# Fitting an antibody Fv to a Paenibacillus WYL domain

The starting design is an antibody Fv with no confidently predicted placement on its target, a WYL domain-containing protein from an unclassified Paenibacillus. Structures and outcomes here all come from computation, not experiment.

Target: MNKYIGRVVEIIYLDRLGKVTQRKIEVRAIKGRVVRAYCLQQRAPRVFVIDRILAVAPIHFKAAAYR

Starting Fv: VH: EVQLQESGPGLVKPSQSLSLTCTVTGYSITGGTAWNWLRQLPGNKLEWMGYITSDGKTGYNPSLKRRISITRDTSKNQFFLQLNSVTTEDTATYYCAREGKNYNGFIDYWGQGTSVTVSS VL: DIQMTQTTSSLSASLGDRVTISCRASQDVAELVNWYQQKPDGTVKLLIYYADDLHSGVPSRFSGSGSGTDYSLTISNLDQDDIATYFCQQDLNTRLTFGGGTKLEIK

Predicted complex (target, then binder):
């Protein structure tokens, strides 16, 4: 996760209630075992537990902004 | 500002059902968080009982699973606790509460609490 | 089940003191530990979430720390308003569990 700080990624996330969700997030920081991020769909800050991030893929939102 | 208020009878006889209402003001119960019931048993023992999510899904403490039901009325902005087949061990102060954003499980707003005694 | 243990059930301290309340989890809880203040009238407020993040409106003399299984709440410059019982709680799993509480009195 550290290599994604400042990037927009898509994650597959297992929430505390056991639901698997797909989120588009801008990674802001890594603190201990959590990722502090901004969720693009909810337009709000969010915190994600690293162990519950099932998959991570970069997406072109950030890359498109630099092009 | 979010406010939660419990209401219901303060005395219930053993083997009956306990029913409580949580009235929420200042925030819609469909607004993307989880709504919880908790209780404090004698000896400062805080116990999480269960939740209902903003889209109506429920989850219960396994210790209560066969006796507990949580429902809601979105038109009144209320959610409800029903605990069946109560015993004196269910005597407690009951709280309704809002879980913080992201379903992270911290409880950012609590009701005032309502005392319920189970006695014959 | 994750057990949360507060071995100190009560503390007595003086105005202006600094106290530390300890909480131990039965397993690593990934810093997903929250702290609550219960006033004598039964009202409950969130103080700290994610081990060390201060909830909105909470005085900065409250702080949290810890990792793995060991967590603590520190209250600096004790004030009369700090007479309360303090609870830790984990939210790693669906079943939320609480410590047994630490009652703070000002002598």
């Amino acid at each position: 996760m550290n290599k994604y700080i400042g990037r927009v990624v898509e994650i597959i996330y297992l929430d505390r209630l056991g639901k698997v969700t797909q989120r588009k997030i801008e990674v802001r920081a890594i603190k201990g075992r959590v990722v502090r991020a901004y969720c693009l769909q909810q337009r709000a800050p969010r915190v994600f537990v690293i162990d519950r991030i099932l998959a991570v893929a970069p997406i072109h939102f950030k890359a498109a902004a630099y092009r | 500002e979010v406010q939660l208020q419990e209401s219901g009878p303060g005395l219930v006889k053993p083997s009956q059902s306990l029913s409580l209402t949580c009235t929420v003001t200042g925030y819609s119960i469909t607004g993307g968080t989880a709504w919880n019931w908790l209780r404090q048993l004698p000896g400062n023992k805080l116990e999480w009982m269960g939740y209902i999510t903003s889209d109506g899904k429920t989850g219960y403490n396994p210790s209560l699973k066969r006796r507990i039901s949580i429902t809601r009325d979105t038109s009144k902005n209320q959610f409800f606790l029903q605990l069946n087949s109560v015993t004196t061990e269910d005597t407690a102060t009951y709280y309704c509460a809002r879980e913080g954003k992201n379903y992270n499980g911290f409880i950012d707003y609590w009701g005032q609490g309502t005392s319920v005694t189970v006695s014959s | 089940d994750i057990q949360m243990t507060q071995t100190t059930s009560s503390l007595s301290a003086s105005l202006g003191d600094r106290v530390t309340i300890s909480c131990r989890a039965s397993q690593d809880v990934a810093e997903l530990v929250n702290w609550y203040q219960q006033k004598p009238d039964g009202t409950v407020k969130l103080l700290i979430y994610y081990a060390d993040d201060l909830h909105s409106g909470v005085p900065s003399r409250f702080s949290g720390s810890g990792s793995g299984t060991d967590y603590s709440l520190t209250i600096s410059n004790l004030d009369q308003d700090d007479i309360a019982t303090y609870f830790c709680q984990q939210d790693l799993n669906t079943r939320l569990t609480f410590g047994g509480g630490t009652k703070l009195e000002i002598k």

Numbering is sequential along each chain. Binder residues are marked VH or VL, and the best design so far is the incumbent.

## The loops around target R16 and L17

Trial 1 is VH A34V in CDR-H1, where no contact can be assigned to the alanine. The prediction flags an affinity gain, making this the incumbent. The valine only grazes target L17, too little to explain the result.

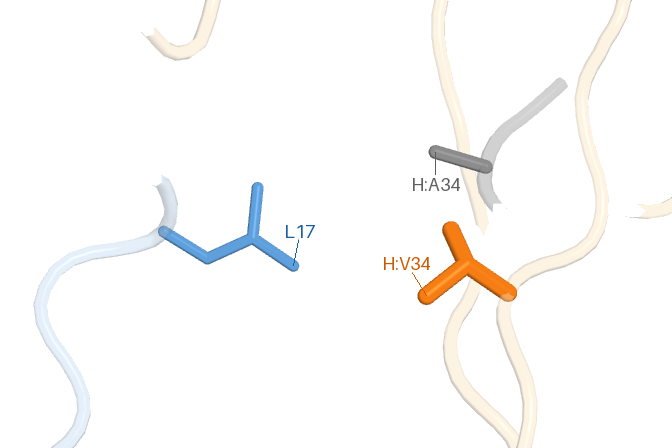
VH A34V beside target L17, with the old side chain gray, the new one orange and the target blue. These views use one predicted model apiece and draw its polar contacts as dashes; the description keeps to bonds found in a majority of the models.

Trial 2 combines VH G105L in CDR-H3 with VL D91E in CDR-L3, both replacing residues that brush target R16. All told, the variant is predicted to bind far more weakly and is dropped. It has no reliable pose. The larger side chains may crowd this spot, but neither can be blamed individually.

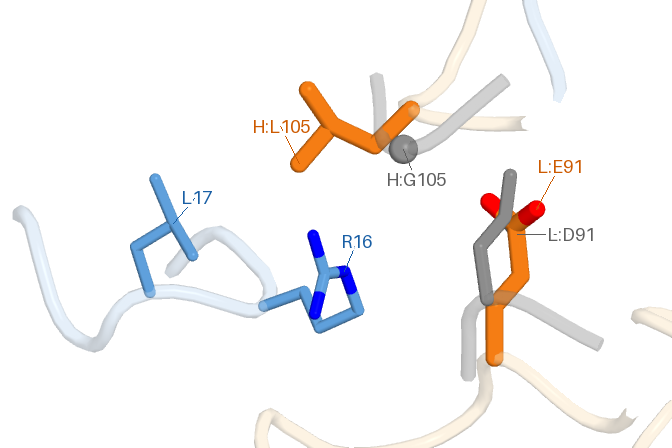
VH G105L and VL D91E with target R16 and L17.

## The light chain and the target strands

Trial 3 makes VH N102H, VL Y50R and VL L92I. The asparagine rests on target R23 and Q42, the tyrosine hydrogen-bonds to target R46 and lies against it and V47, and the leucine's backbone bonds to target R52.

Relative to the incumbent, predicted binding is about the same, so none is kept. The histidine retains Q42 and the isoleucine retains the backbone bond. VL R50 bonds to the target P45 backbone but sits near the like charge of R46, effects that may cancel.

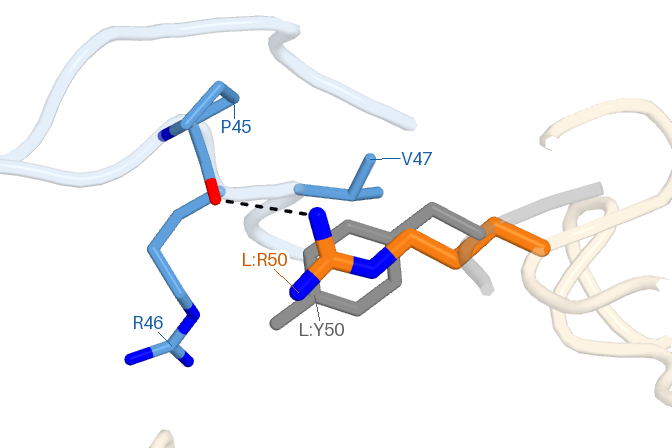
VL Y50R with target P45, R46 and V47.

Trial 4 pairs VL D28E in CDR-L1 with VL D52S in CDR-L2. The first aspartate has a salt bridge and a backbone hydrogen bond to target R33, and the second a salt bridge to target R36. This variant is a stronger predicted binder and becomes the incumbent. Both new residues make only faint contact with those arginines, so the contacts don't explain the gain.

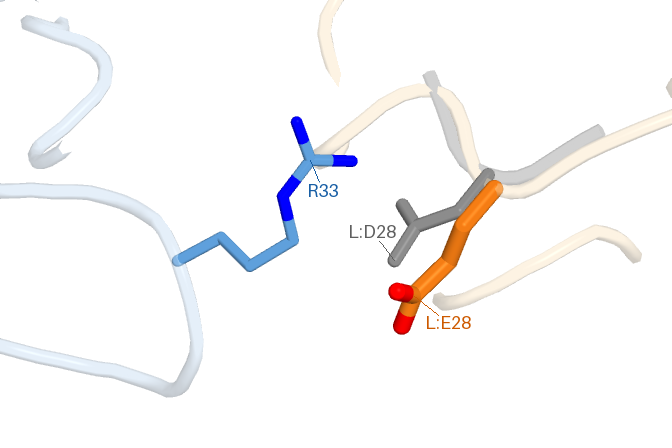
VL D28E with target R33.

## CDR-H3 and the neighboring light-chain loops

Trial 5 tries VH N102H, VH G105H and VL E28W. The asparagine now hydrogen-bonds with target P45 and R46, while the glycine and glutamate skim target R16 and R33, respectively.

The prediction flags no real affinity change, and the incumbent stays. VH H102 lies against Q42, VH H105 against R16, and VL W28 against R33, V34 and V49 on the target. That packing may be offset by lost hydrogen bonds, including one from VH N104 to target R46.

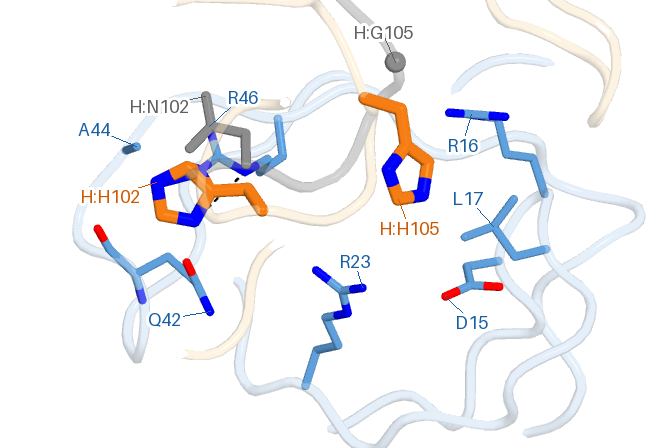
VH N102H and G105H with target R16, Q42, R46 and nearby residues.

Trial 6 is VL L92F, at the leucine whose backbone bonds to target R52. All told, modelled binding hardly differs, and leucine stays. The ring adds contact with target V49 while the bond persists, suggesting that the main chain matters most here.

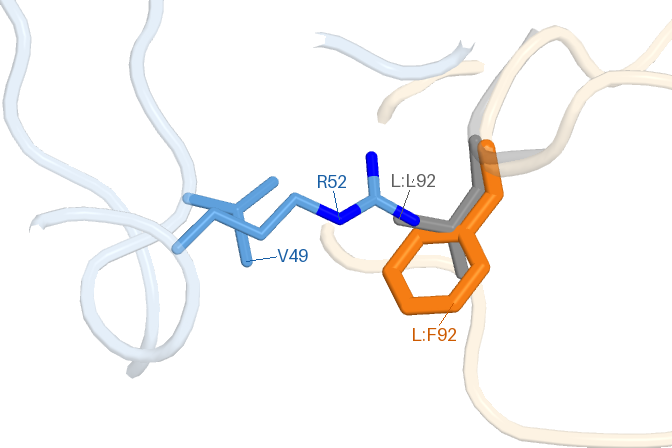
VL L92F with target V49 and R52.

Trial 7 is VH N104D, replacing an asparagine that hydrogen-bonds to and leans on target R46. It is expected to bind better than the incumbent and is carried forward. The aspartate shows only a glancing contact with target R16. A negative charge may suit this arginine-rich surface even without a close partner.

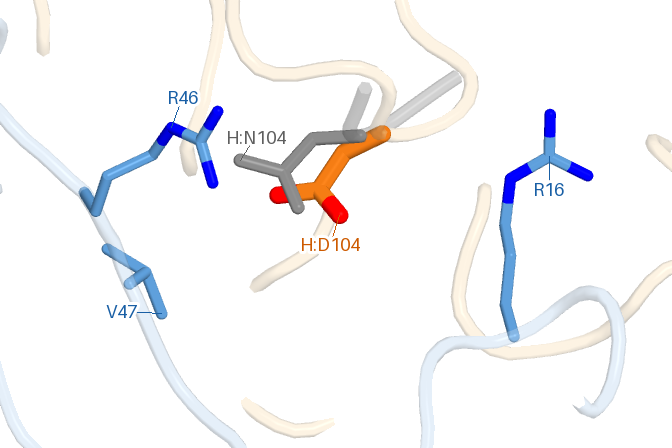
VH N104D with target R16, R46 and V47.

Trial 8 combines VH N102D, VL N93T and VL T94D. VH N102 bonds with target P45 and R46, VL N93 brushes target R16 and R52, and VL T94 hydrogen-bonds with R16.

The variant is much like the incumbent in predicted binding and is set aside. VH D102 forms salt bridges with target R23 and R46, and VH Y103 settles against target D15, L17 and K19. VL T93 stays peripheral, while VL D94 loses the R16 bonds, possibly cancelling those gains.

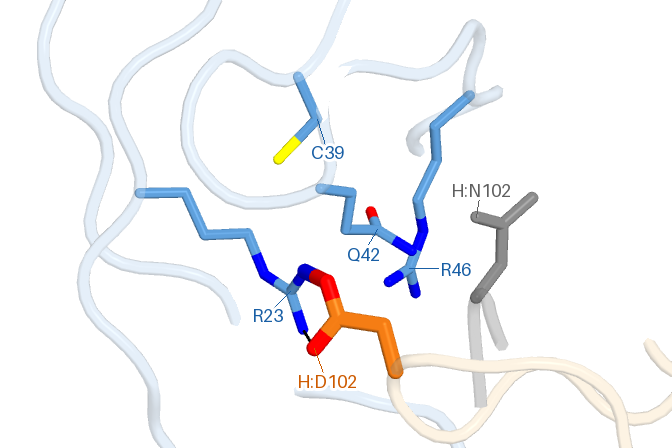
VH N102D with target R23, C39, Q42 and R46, the old binder overlaid on the new pose.

Trial 9 repeats VH N102D and VL N93T, this time with VL Y50H. The asparagines start as before, and the tyrosine rests on target R46 and V47, its backbone bonded to target R36. The prediction flags an affinity gain, and all three are kept.

VL H50 retains R36 and V47, and VL T93 just reaches R16. VH D102 packs against and hydrogen-bonds with target R23 and Q42, while VH K101 meets Q42 and VH F106 meets R46. A better-seated CDR-H3 is a plausible cause, though no mutation is isolated.

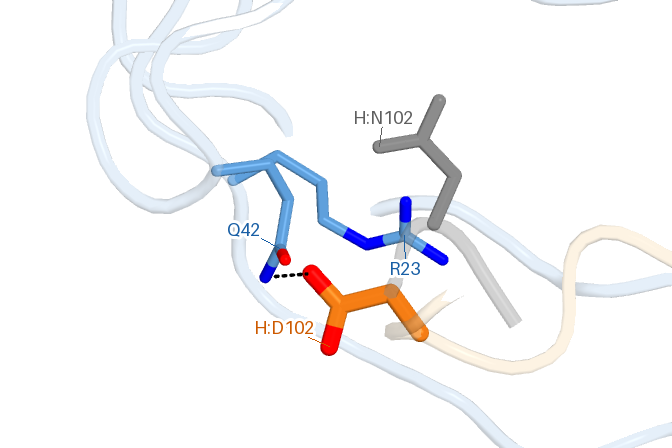
VH N102D with target R23 and Q42, the old binder overlaid on the new pose.

## The light chain along target R33, R36 and R16

Trial 10 makes VL E28D, S52E and T94D. The glutamate by now has a salt bridge to target R33, the serine hydrogen-bonds to target R36, and the threonine bonds with target R16 and touches L17.

All told, the variant is computed to bind more strongly and takes over. VL D28 keeps its bridge, VL E52 forms one with R36, and the backbones of VL T93 and D94 both bond to R16. Added negative charge may help, but the credit is shared, and trial 4 improved while removing an acid from VL 52.

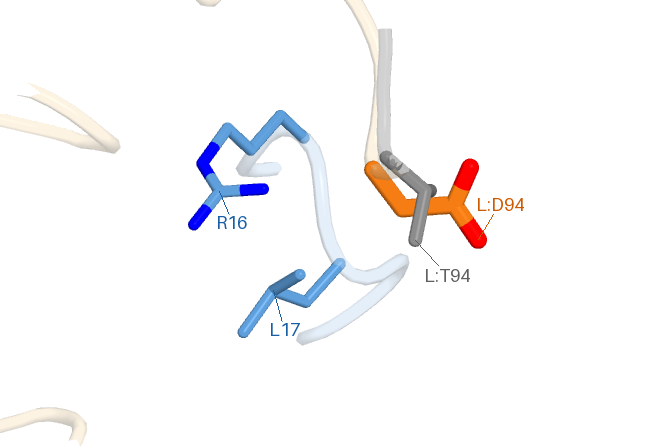
VL T94D with target R16 and L17.

Trial 11 is VL L96Y in CDR-L3, where leucine only grazes target R16. Relative to the incumbent, it is expected to bind worse and is discarded. The tyrosine presses on and hydrogen-bonds to R16, and VH D104 gains a bridge to target R23, but the VL D94 backbone bond to R16 disappears. The ring may disturb an arginine that was already well held.

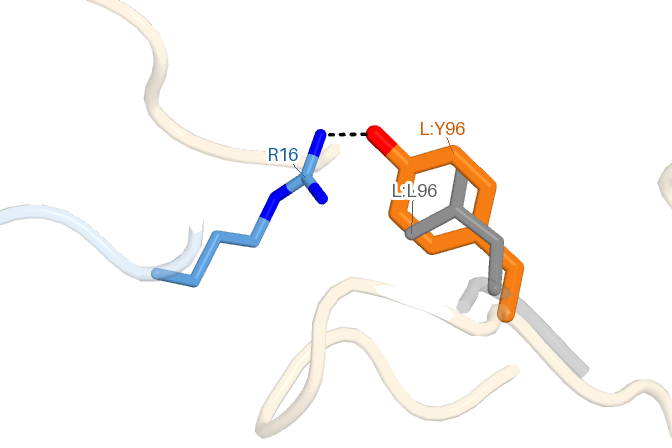
VL L96Y with target R16.

## CDR-H3 and the flanking VL positions

Trial 12 pairs VH Y103G with VL L92Y. The tyrosine has no consistent target contact, and the leucine has its backbone bond to target R52. Predicted binding is about level with the incumbent, which remains. The glycine backbone bonds to target R16, while VL Y92 adds a hydrogen bond to target R33 and packing on V49 and R52. These extras apparently bring little net benefit.

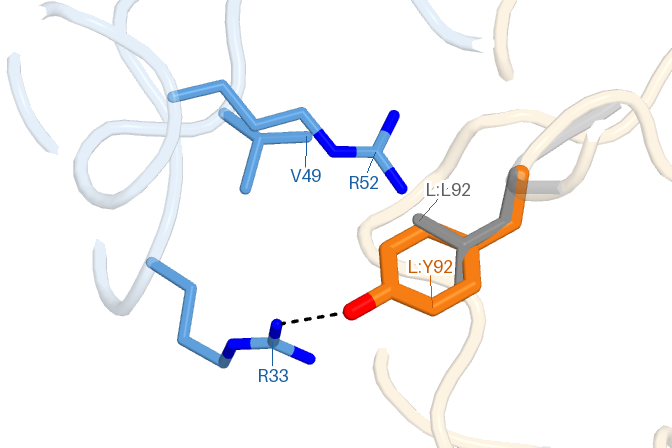
VL L92Y with target R33, V49 and R52.

Trial 13 makes VH E99L and K101T, replacing a glutamate salt-bridged to target R16 and a lysine lying against target Q42. The prediction flags an affinity loss, so neither is kept. Both new residues barely reach those partners, and VH D102 loses its R23 contacts and its Q42 hydrogen bond. The missing bridge and a loosened loop could both contribute.

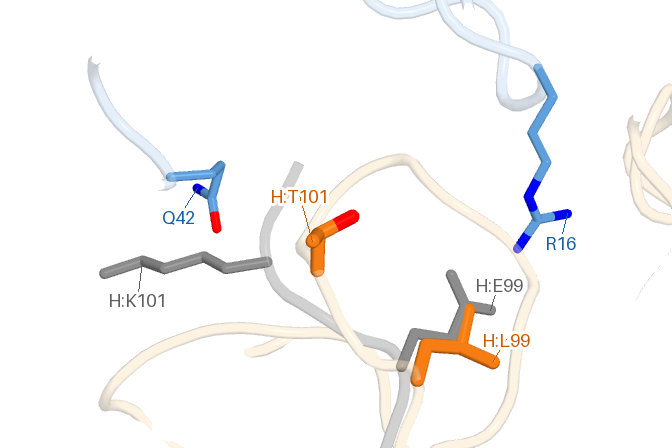
VH K101T and E99L with target R16 and Q42.

Trial 14 takes VH E99L and K101T, again replacing the R16 and Q42 contacts, and adds VL L92Y beside target R52. All told, modelled binding is weaker, and the incumbent stands. VL Y92 repeats its extra contacts and VH T101 now rests on Q42, but the R16 bridge and the same VH D102 contacts are gone. The tyrosine seemingly cannot compensate.

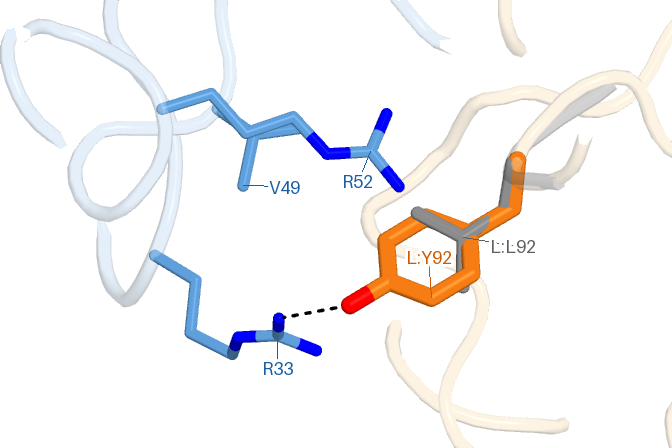
VL L92Y with target R33, V49 and R52.

Trial 15 combines VH Y103G, at the tyrosine without a steady partner, with VL E31I in CDR-L1, where glutamate bridges target K31 and R36. Predicted binding falls below the incumbent's, and the pair is dropped. The glycine again bonds to R16, and the isoleucine packs on target V34 and V47. VL Y49 loses its bond to target P45, and VH D102 loses packing. Greasy contact looks a poor trade for the salt bridges.

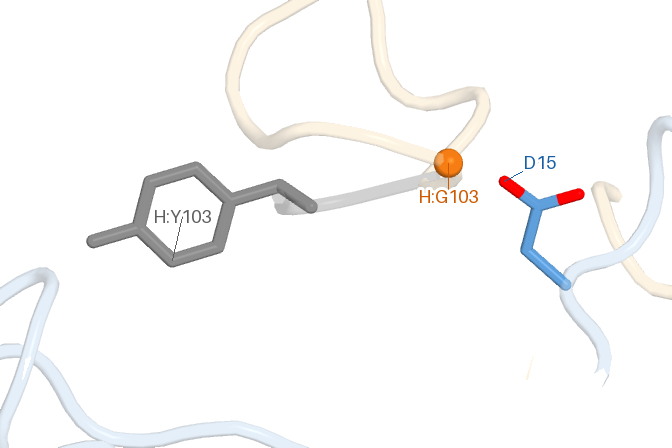
VH Y103G with target D15, the old binder overlaid on the new pose.

Trial 16 tests VH Y103G alone, removing that same unengaged ring. The variant is essentially no different in predicted binding and is not kept. Its backbone bond to target R16 comes as VH D102 loses packing on target Q42. This neutrality points to VL E31I as the likely cause of the loss in trial 15.

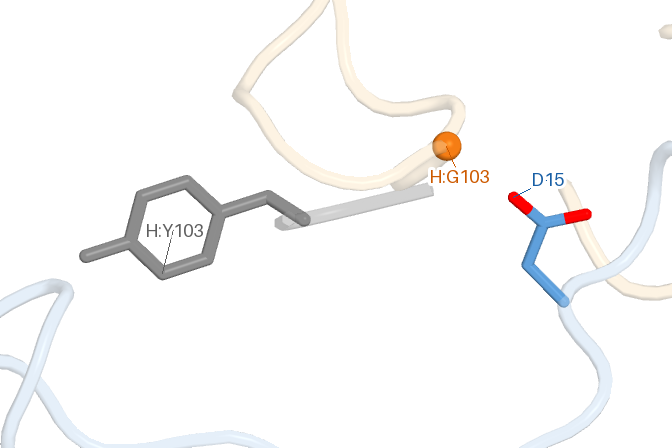
VH Y103G with target D15, the old binder overlaid on the new pose.

## The whole interface

The best design is the incumbent from trial 10, with a confident pose and far stronger predicted binding than the start. It carries VH A34V, N102D and N104D, plus VL Y50H, D52E, N93T and T94D. VL 28 is back to aspartate.

Final Fv: VH: EVQLQESGPGLVKPSQSLSLTCTVTGYSITGGTVWNWLRQLPGNKLEWMGYITSDGKTGYNPSLKRRISITRDTSKNQFFLQLNSVTTEDTATYYCAREGKDYDGFIDYWGQGTSVTVSS VL: DIQMTQTTSSLSASLGDRVTISCRASQDVAELVNWYQQKPDGTVKLLIYHAEDLHSGVPSRFSGSGSGTDYSLTISNLDQDDIATYFCQQDLTDRLTFGGGTKLEIK

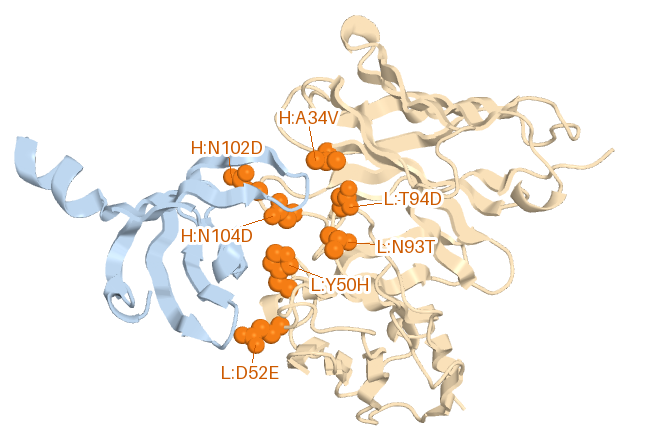
The final complex, with the target pale blue, the binder pale orange and side chains that differ from the start as orange spheres.

The predictions favor acidic side chains facing this target's basic residues. VH E99 pairs with R16, VH D104 with R46, VL D28 with R33, VL E31 with K31 and R36, and VL E52 and D53 with R36. The support is clearest for VH D104 and VL E31.

Around those charges, the models favor valine at VH 34 and modest hydrophobic or aromatic packing, with VH Y51 on target L17 and VL L32 and H50 on target V47. VH K101 and D102 sit against target Q42, and the backbone of VL 92 to 94 holds target R52 and R16.

Extra bulk at VL 92 and removal of the VH Y103 ring bring no predicted benefit. The changes to avoid are a hydrophobic replacement for VL E31, tyrosine at VL 96, and the pairs VH E99L with K101T and VH G105L with VL D91E.